Tuning an antibody against an HMA domain protein

A histidine on a helix, with acidic residues to either side, marks the site examined here. It belongs to a heavy-metal-associated (HMA) domain-containing protein from Mycoplasmatota, and the binder is an antibody Fv. All structures and outcomes come from computation, and none is an experimental measurement.

Target sequence: MPIVYMKLAGINCAGCLTTIESAVYRVGVTHFEYDVAEEKVKIVFEPENVSLDEIIETIHIAGFDTYVTEIIEYKQESDL

Starting design: VH: EVQLEQSGAELMKPGASVKISCKATGYIFKNQRIEWIKQRPGHSLEWIGEITPGRGTAYYNEKVKGKVTFTADASSNTAYMQLSSLTSEDSAVYYCARNRLGDSYWGQGTTLTVSS VL: DIELTQSPATLSVTPGDSVSLSCRASQSVLNYLHWYQQKSHESPRLLIKYASKLQSGIPSRFSGSGSGTDFTLSINSVETEDFGVYFCQQRVMKPFTFGGGTKLDIK

The two are predicted to dock like this:
């Protein structure tokens, strides 16, 4: 499963990360976390279930702009 | 049907500024990214950036920072690209495009010629 | 920026030939590699999305394969309407760069 790191613009509110988290899980993301130290969102997803385009789109619809900063590919299904 | 109609060809002198328009129909324009692509004669396509109408947020390729400004008017469903301080390097066809979730729609292109 | 290198730069073929066009990325773009066709005086037209998915309305003689960094566009039995320039584009990281293009010419 790929791991994607994204920088998010417009995260200035207490509920913003909760809103983003709900949006990405709704489209089938496997794992979401925010890295406070790196100021980045980490997303793990199964490409067969949801595309990166869909993840970015759902965040955009929720009102936040994103851009990918790093992609890490894994070929083992159990590697989380 | 999604359609992007661009403004007509422009013939400009060096040092001038020009504003190219892209009118969108057939979808909800607000909060839908519009991209801009440059193509010089005999060259490849160059992605120059995008704007989200309504929010007004834009992303620019570093290669065009300071040259290009994107704006959009959600009430007229029109996106704009302004190029400043024109040089012959700016002579190209400019496309607007909407790419979303595997759909791809392009304007017809606007030819800009910068000639002394 | 992610660089895309297309090869060959020009490919001269006779209608009926089968051809493959290469696009190589400087880093992984997963499957977020799209192929466009551009004919003279026209806007680019999407052929293949997500490396291998045929766009609606595109003839089935077009196909795409690959993932990560190495991608191929294949045309089985080229027709006269297929001549033009083919571009790959990655859409994983901004700026969404294009390859330099492969021109498909009549031999």
């Amino acid at each position: 499963m790929p791991i994607v790191y994204m920088k998010l613009a417009g995260i200035n509110c207490a509920g913003c990360l909760t809103t983003i988290e709900s949006a990405v899980y709704r489209v089938g993301v496997t794992h979401f976390e925010y890295d406070v130290a790196e100021e980045k969102v980490k997303i793990v997803f199964e490409p067969e279930n949801v595309s990166l385009d869909e993840i970015i789109e759902t965040i955009h619809i929720a009102g936040f702009d994103t851009y990918v900063t790093e992609i890490i590919e894994y070929k083992q299904e159990s590697d989380l | 049907e999604v359609q992007l109609e661009q403004s007509g060809a422009e013939l400009m002198k060096p040092g001038a500024s020009v504003k190219i328009s892209c009118k969108a129909t057939g979808y909800i324009f607000k909060n839908q990214r519009i991209e801009w692509i440059k193509q010089r004669p005999g060259h490849s396509l160059e992605w120059i950036g995008e704007i989200t109408p309504g929010r007004g947020t834009a992303y620019y390729n570093e290669k065009v920072k300071g040259k290009v400004t994107f704006t959009a008017d959600a009430s007229s469903n029109t996106a704009y690209m302004q190029l400043s301080s024109l040089t012959s390097e700016d002579s190209a066809v400019y496309y607007c495009a909407r790419n979303r979730l595997g759909d791809s729609y392009w304007g017809q292109g606007t030819t800009l010629t910068v000639s002394s | 920026d992610i660089e895309l290198t297309q090869s060959p730069a020009t490919l001269s073929v006779t209608p009926g030939d089968s051809v493959s066009l290469s696009c190589r990325a400087s880093q992984s773009v997963l499957n977020y590699l799209h192929w466009y066709q551009q004919k003279s005086h026209e806007s680019p037209r999407l052929l293949i999305k997500y490396a291998s998915k045929l766009q609606s309305g595109i003839p089935s003689r077009f196909s795409g394969s690959g993932s990560g960094t190495d991608f191929t566009l294949s045309i089985n039995s080229v027709e006269t309407e297929d001549f033009g320039v083919y571009f790959c584009q990655q859409r994983v990281m901004k700026p969404f760069t294009f390859g330099g293009g492969t021109k498909l010419d009549i031999k």

Heavy-chain residues carry the prefix H:, light-chain residues carry L:, and target residues have none. Numbering is sequential along each chain and follows no antibody scheme. In the starting model, the heavy chain faces the helix bearing Asp53, Glu57 and His60, along with Asp65 on a strand. The light chain covers Leu52, Asp53, Pro2 and the strand from Val68 to Glu73. Each variant is compared with the baseline, meaning the best design up to that point.

What happens when H:Asn31Leu in CDR-H1 is combined with H:Arg100Phe in CDR-H3?

Result: The variant scores far below the baseline and has no reliable pose. H:Asn31 only grazes His60, whereas H:Arg100 lies against Glu57 and forms a salt bridge with it. Phenylalanine offers a carboxylate neither a charge nor a hydrogen bond, which makes it the likelier culprit, although the two replacements cannot be separated.

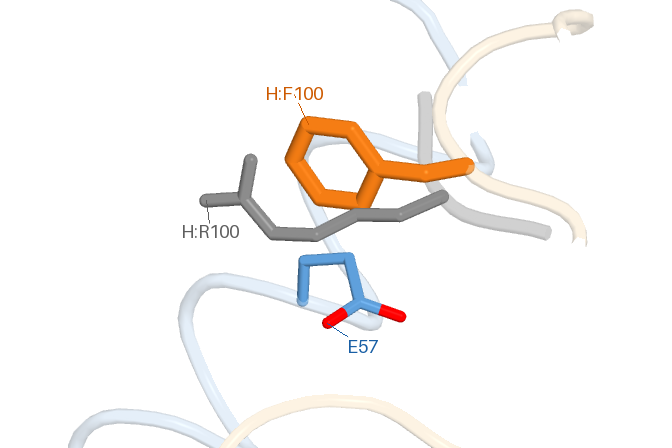
H:Arg100Phe beside Glu57, with the old side chain in gray, the new one in orange and the target in blue. Only one of the repeated predictions is pictured each time, with dashes for its possible hydrogen bonds; only those that persist from model to model count as bonds in the text.

How does H:Pro53Leu in CDR-H2 fare?

Result: Predicted affinity is higher, and this variant becomes the baseline. Neither proline nor leucine touches the target consistently, so contacts do not explain the gain. Removing the proline ring may let the loop settle differently around its contact residues H:Thr52 and H:Arg55.

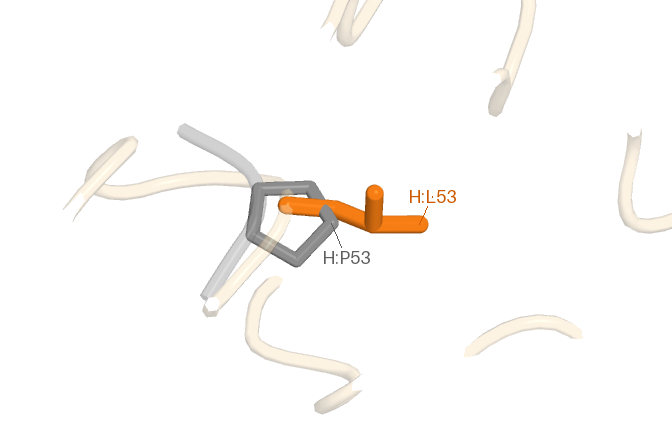
H:Pro53Leu, with no target residue near enough to be drawn.

What is the effect of H:Leu101Gly in CDR-H3 together with L:Leu30Phe in CDR-L1?

Result: The modelled interaction gets far weaker, with no trustworthy placement of the antibody. In the baseline, H:Leu101 rests on Asp53, Glu54 and Glu57, while L:Leu30 fits against Pro2, Ile71 and Glu73. Glycine removes the first side chain and loosens its loop, and phenylalanine may be too bulky for the second position. Either could account for the loss.

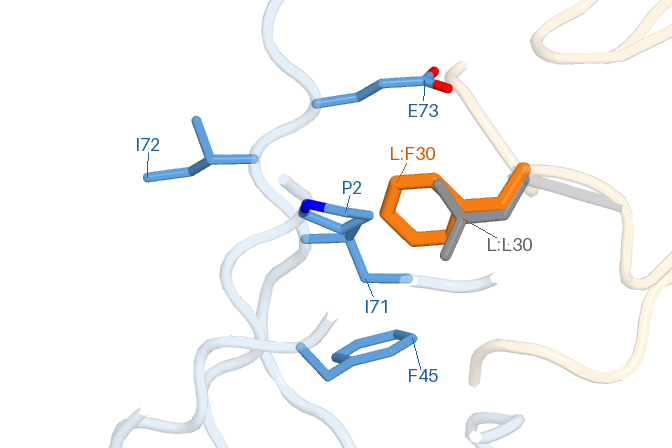
L:Leu30Phe overlaid on the baseline pose, near Pro2, Phe45 and Ile71.

What follows from H:Arg33Asn in CDR-H1 with L:Ser28Arg in CDR-L1?

Result: Predicted affinity is much lower, and the pose becomes uncertain. H:Arg33 pairs with Glu57 and leans on His60, a job for which asparagine lacks both reach and charge. L:Ser28 hydrogen-bonds to Glu73, and arginine could in principle suit that acid too. Suspicion therefore falls on the loss of H:Arg33, without being confirmed.

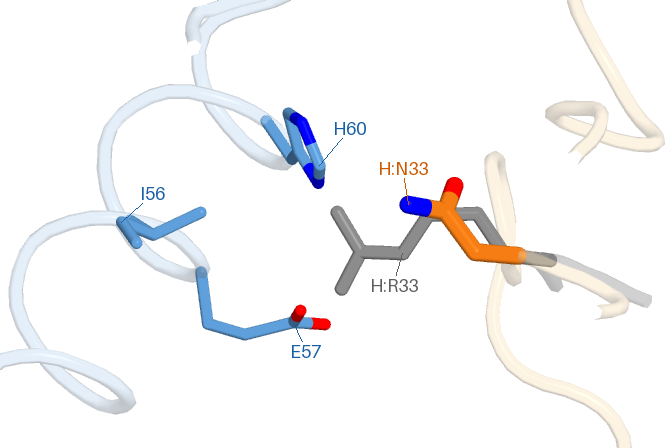
H:Arg33Asn with Ile56, Glu57 and His60.

How does the design respond to H:Arg55Tyr in CDR-H2 and L:Met93Thr in CDR-L3?

Result: This pair scores well below the baseline, by a large margin, and yields no dependable pose. H:Arg55 hydrogen-bonds to the side chain and backbone of His60, lies on Gly63 and forms a salt bridge with Asp65. L:Met93 stretches along Val68, Thr69 and Glu70. Tyrosine cannot supply the charge, and threonine is short and branched, so both contact regions may suffer.

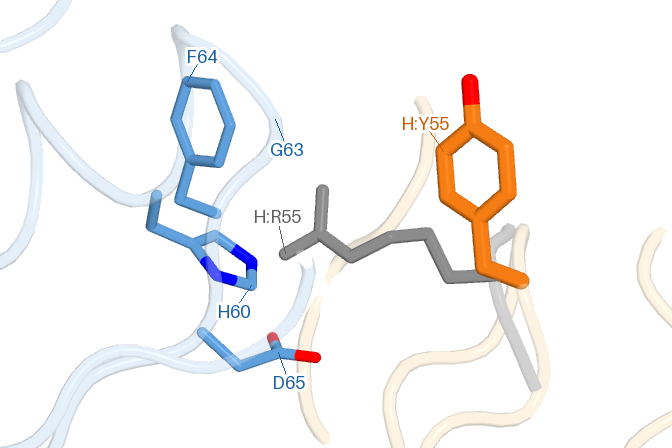
H:Arg55Tyr overlaid on the baseline pose, with His60, Gly63, Phe64 and Asp65.

What about L:Tyr32Glu in CDR-L1 together with L:Lys94Pro in CDR-L3?

Result: The modelled interaction gets stronger, and both replacements enter the baseline. L:Tyr32 covers Ser51, Leu52 and Asp53 and hydrogen-bonds to the Leu52 backbone. The glutamate still touches Leu52 and bonds to the backbone of both Leu52 and Asp53, though it brings a like charge close to Asp53. L:Lys94 barely reaches Thr66 and Tyr67, whereas proline sits against Tyr67, a favorable meeting of rings. Elsewhere, H:Glu50 gains packing and a hydrogen bond with Tyr67, and H:Thr52 bonds to Asp65. Neither replacement can claim the gain alone.

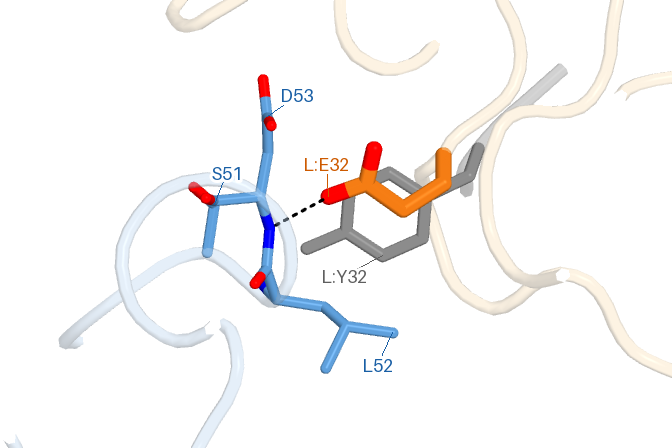
L:Tyr32Glu with Ser51, Leu52 and Asp53.

What do H:Arg100His in CDR-H3 and L:Ser28Trp in CDR-L1 do in combination?

Result: Predicted affinity is higher, and the pair is carried forward. H:Arg100, by now paired with Asp53, gives way to a histidine that hydrogen-bonds to Glu57. L:Ser28 trades its hydrogen bond to Glu73 for a broad indole ring spread over Pro2, Ile71, Ile72 and Glu73. Covering this largely nonpolar patch plausibly helps. H:Thr52 also settles on Asp65, H:Arg55 on Phe64 and L:Leu30 on Leu52, while H:Glu50 leaves Tyr67 and the H:Leu101 backbone loses a bond to Asp53.

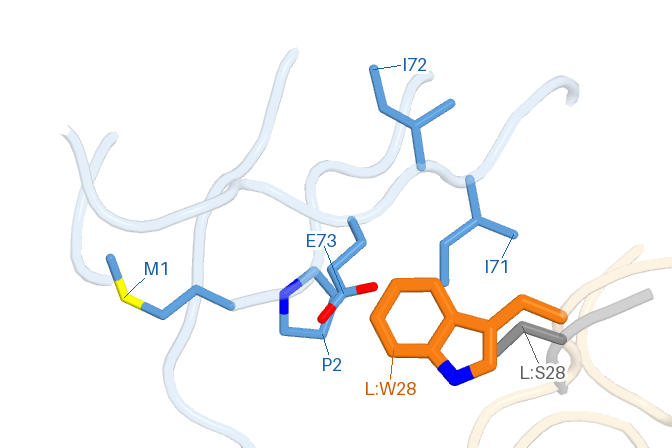
L:Ser28Trp with Met1, Pro2, Ile71, Ile72 and Glu73.

How does H:His100Leu in CDR-H3 fare alongside L:Leu30Glu in CDR-L1?

Result: The variant scores far below the baseline, and no convincing pose emerges. Leucine cannot keep the hydrogen bond from H:His100 to Glu57. Glutamate puts a charge where L:Leu30 nestles among Pro2, Leu52 and Ile71. Each replacement appears mismatched to its surroundings, one nonpolar beside an acid and the other acidic on a hydrophobic patch.

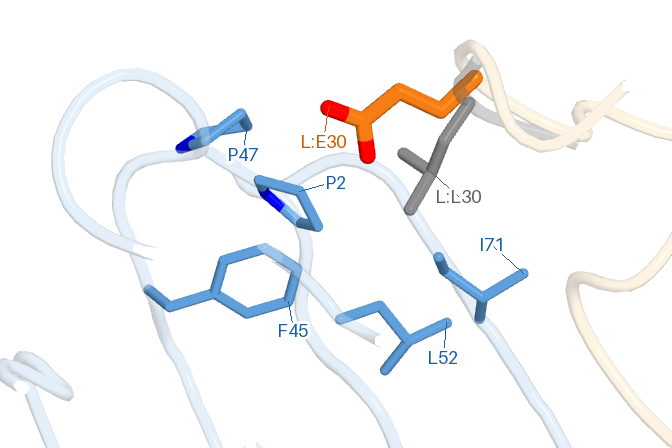
L:Leu30Glu overlaid on the baseline pose, among Pro2, Phe45, Leu52 and Ile71.

What is the outcome of H:Thr57Trp in CDR-H2 with L:Glu32His in CDR-L1?

Result: Predicted affinity is about the same, and the baseline stays. Tryptophan gives up the threonine's hydrogen bond to Asp65 but lies across Ala9, Asp65 and Tyr67. The glutamate, whose only notable interaction in this baseline is its closeness to Asp53, yields to a histidine that touches Leu52. Meanwhile H:Arg33 loses its salt bridge to Glu57 and H:Thr52 its packing on Asp65. Gains and losses may simply cancel.

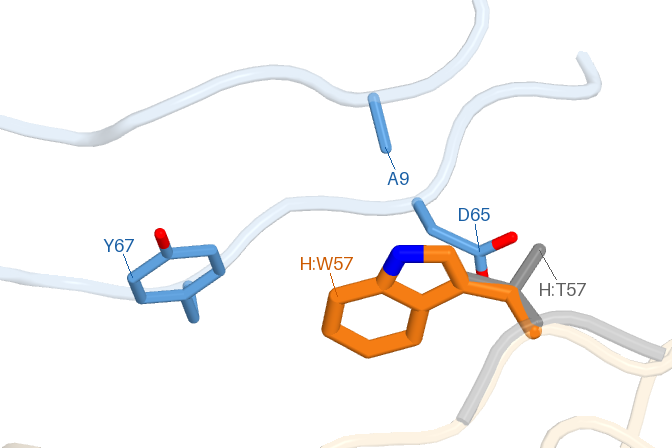
H:Thr57Trp with Ala9, Asp65 and Tyr67.

What happens with L:Glu32Tyr in CDR-L1 and L:Pro94Arg in CDR-L3?

Result: The modelled interaction gets weaker. The restored tyrosine removes the like charge near Asp53, touches Leu52 and bonds to its backbone, and arginine still contacts Tyr67 as proline does. The visible losses are in the heavy chain, where H:Thr52 leaves Asp65 and H:Arg55 leaves Phe64. A rigid proline may help seat the whole Fv, but the tyrosine could also be responsible.

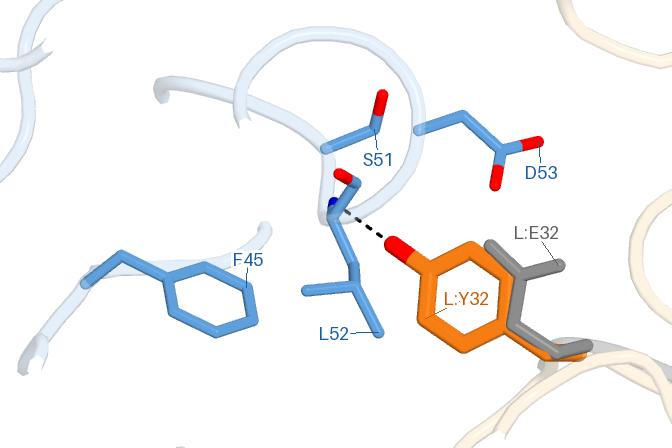
L:Glu32Tyr with Phe45, Ser51, Leu52 and Asp53.

What does H:Arg55Thr in CDR-H2 do on its own?

Result: Predicted affinity is far lower. Arginine bonds to His60, runs across Gly63, Phe64 and Asp65, and pairs with the Asp65 carboxylate. Threonine makes no lasting contact at all. The pose shifts, H:Arg33 loses its salt bridge to Glu57, and H:Leu101 lifts off Asp53. This single replacement suggests that the long, positively charged side chain anchors the heavy chain, consistent with the earlier tyrosine variant.

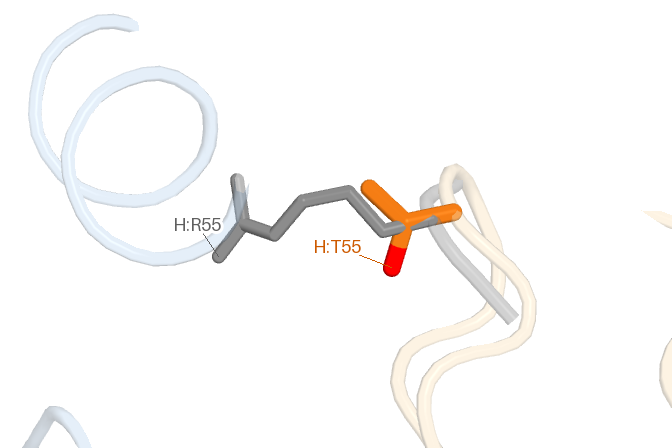
H:Arg55Thr with the baseline binder overlaid on the variant's pose and no target residue near enough to be drawn.

And what does L:Trp28Asn in CDR-L1 do on its own?

Result: It scores below the baseline. Where tryptophan covers Pro2 and Ile71 through Glu73, asparagine only brushes Ile71. L:Leu30 also loses Leu52 and H:Thr52 its packing on Asp65, and a regained hydrogen bond from H:Glu50 to Tyr67 does not make up the difference. The large ring therefore seems to contribute in its own right.

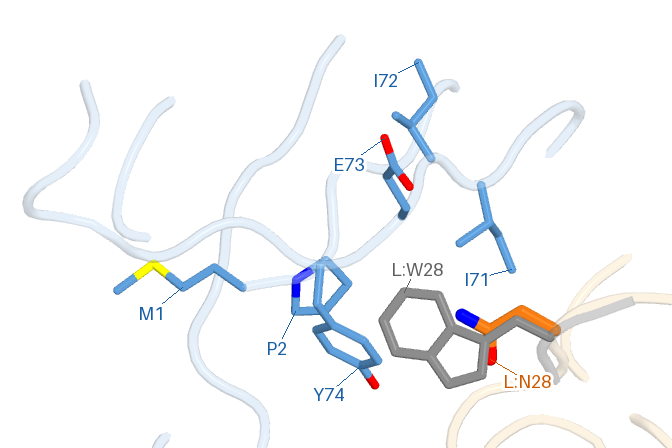
L:Trp28Asn with Pro2, Ile71, Ile72 and Glu73.

How does H:Asn31Arg in CDR-H1 fare with L:Leu30Gln in CDR-L1?

Result: The modelled interaction gets much weaker, and the antibody has no reliable placement. In the baseline, H:Asn31 bonds to His60 through its own backbone, which arginine could also do. Glutamine brings a polar amide to the hydrophobic surface of Pro2, Leu52 and Ile71, where leucine sits, and looks the poorer fit.

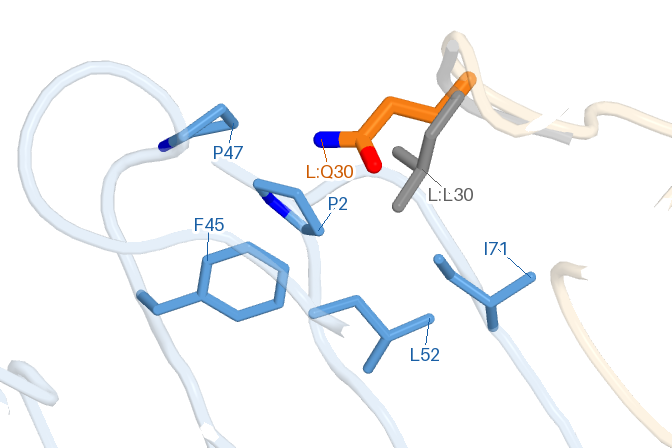
L:Leu30Gln overlaid on the baseline pose, among Pro2, Phe45, Leu52 and Ile71.

What if H:Asn31Arg is made alone?

Result: The variant scores level with the baseline and is not adopted. The backbone hydrogen bond to His60 survives, and the arginine side chain adds no contact. This points to L:Leu30Gln as the cause of the preceding loss. Since the phenylalanine and glutamate variants also fared very poorly, that position probably needs both the size and the nonpolar character of leucine.

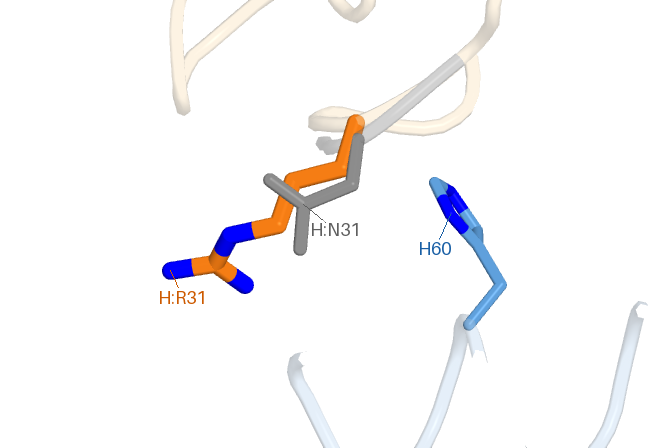
H:Asn31Arg beside His60.

What comes of L:Trp28Ser in CDR-L1 together with L:Met93Arg in CDR-L3?

Result: Predicted affinity is far lower, and the pose moves. Serine recovers its hydrogen bond to Glu73 but abandons the surface that tryptophan covers. Methionine lies along the strand from Val68 to Ile71, whereas arginine touches only Val68, despite the nearby acid Glu70. Packing by H:Thr52 on Asp65, H:Arg55 on Phe64 and L:Leu30 on Leu52 also disappears. The drop exceeds that of L:Trp28Asn, hinting that losing methionine adds to the cost.

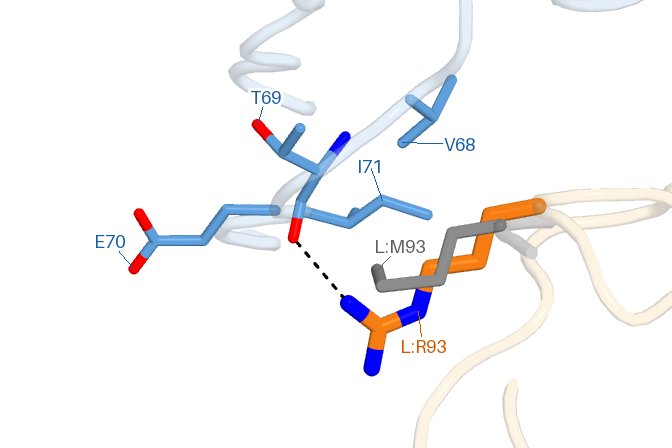
L:Met93Arg with Val68, Thr69, Glu70 and Ile71.

How does the design respond to H:Leu101Pro in CDR-H3 and L:Tyr50Ile in CDR-L2?

Result: This variant scores below the baseline. Proline keeps the leucine's contact with Glu57 but no longer reaches Asp53. Isoleucine still touches Asp53 but lacks the tyrosine hydroxyl that hydrogen-bonds to it. L:Glu32 gains contact with Leu52 and a bond to the Asp53 backbone, evidently without compensating. Both replacements loosen the hold on Asp53, a plausible shared cause.

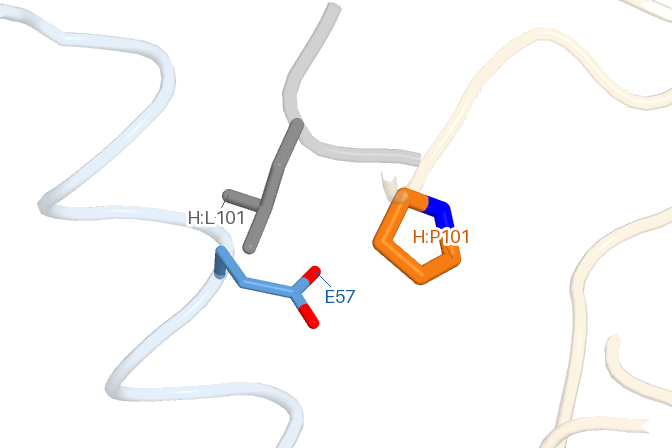
H:Leu101Pro near Glu57, with the baseline binder overlaid on the variant's pose.

What is the effect of L:Glu32Arg in CDR-L1?

Result: The modelled interaction is essentially unchanged, and the baseline is kept. Arginine turns the like-charge encounter with Asp53 into a salt bridge and also touches Leu52. However, H:Arg33 loses its salt bridge to Glu57, and L:Leu30 loses Leu52. A local improvement in charge pairing can apparently be offset elsewhere in the interface.

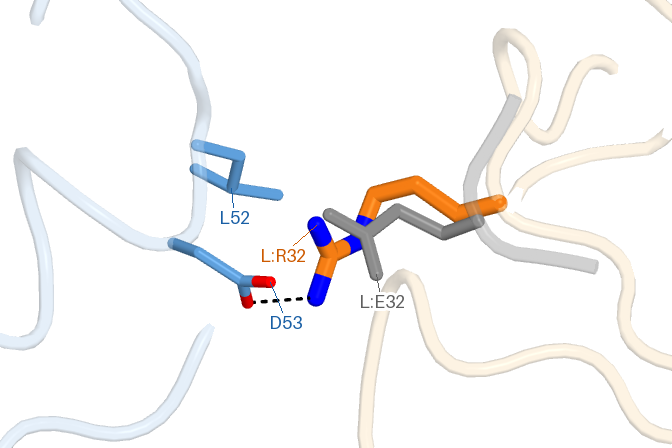
L:Glu32Arg with Leu52 and Asp53.

The best design overall carries H:Pro53Leu, H:Arg100His, L:Ser28Trp, L:Tyr32Glu and L:Lys94Pro. It scores far above the starting design, and its interface is predicted with confidence.

Final design: VH: EVQLEQSGAELMKPGASVKISCKATGYIFKNQRIEWIKQRPGHSLEWIGEITLGRGTAYYNEKVKGKVTFTADASSNTAYMQLSSLTSEDSAVYYCARNHLGDSYWGQGTTLTVSS VL: DIELTQSPATLSVTPGDSVSLSCRASQWVLNELHWYQQKSHESPRLLIKYASKLQSGIPSRFSGSGSGTDFTLSINSVETEDFGVYFCQQRVMPPFTFGGGTKLDIK

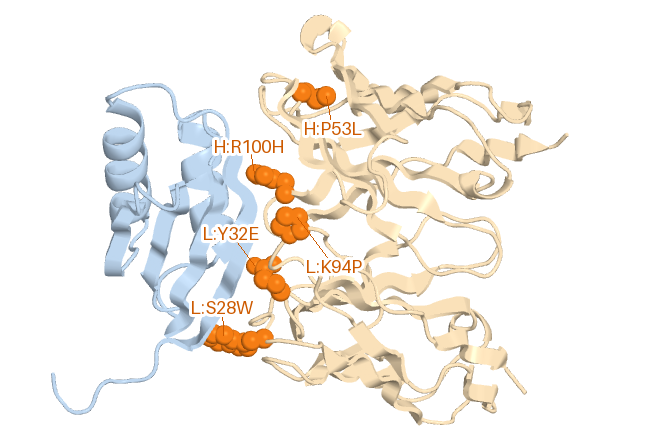
The whole final complex, with the target in pale blue, the binder in pale orange and the side chains that differ from the start as orange spheres.

On the polar side of this site, the predictions favor a long, positive side chain linking His60 to Asp65, as H:Arg55 does. They also favor hydrogen-bond donors facing the helix acids: H:Arg33 and H:His100 at Glu57, and L:Tyr50 at Asp53, with H:Leu101 packed between the two acids. The evidence for these helix contacts comes from paired replacements and is less direct.

On the nonpolar side, the models prefer leucine at L:30 against Pro2, Leu52 and Ile71, and a broad aromatic ring at L:28. Methionine at L:93 along the strand and proline at L:94 on Tyr67 appear useful, though neither is tested alone. Leucine at H:53 is favored without steady contact, while H:31 and L:32 tolerate arginine with no net gain. The predictions argue against shortening H:Arg55, shrinking L:Trp28 or making L:30 polar, and more tentatively against putting a purely hydrophobic side chain at H:100.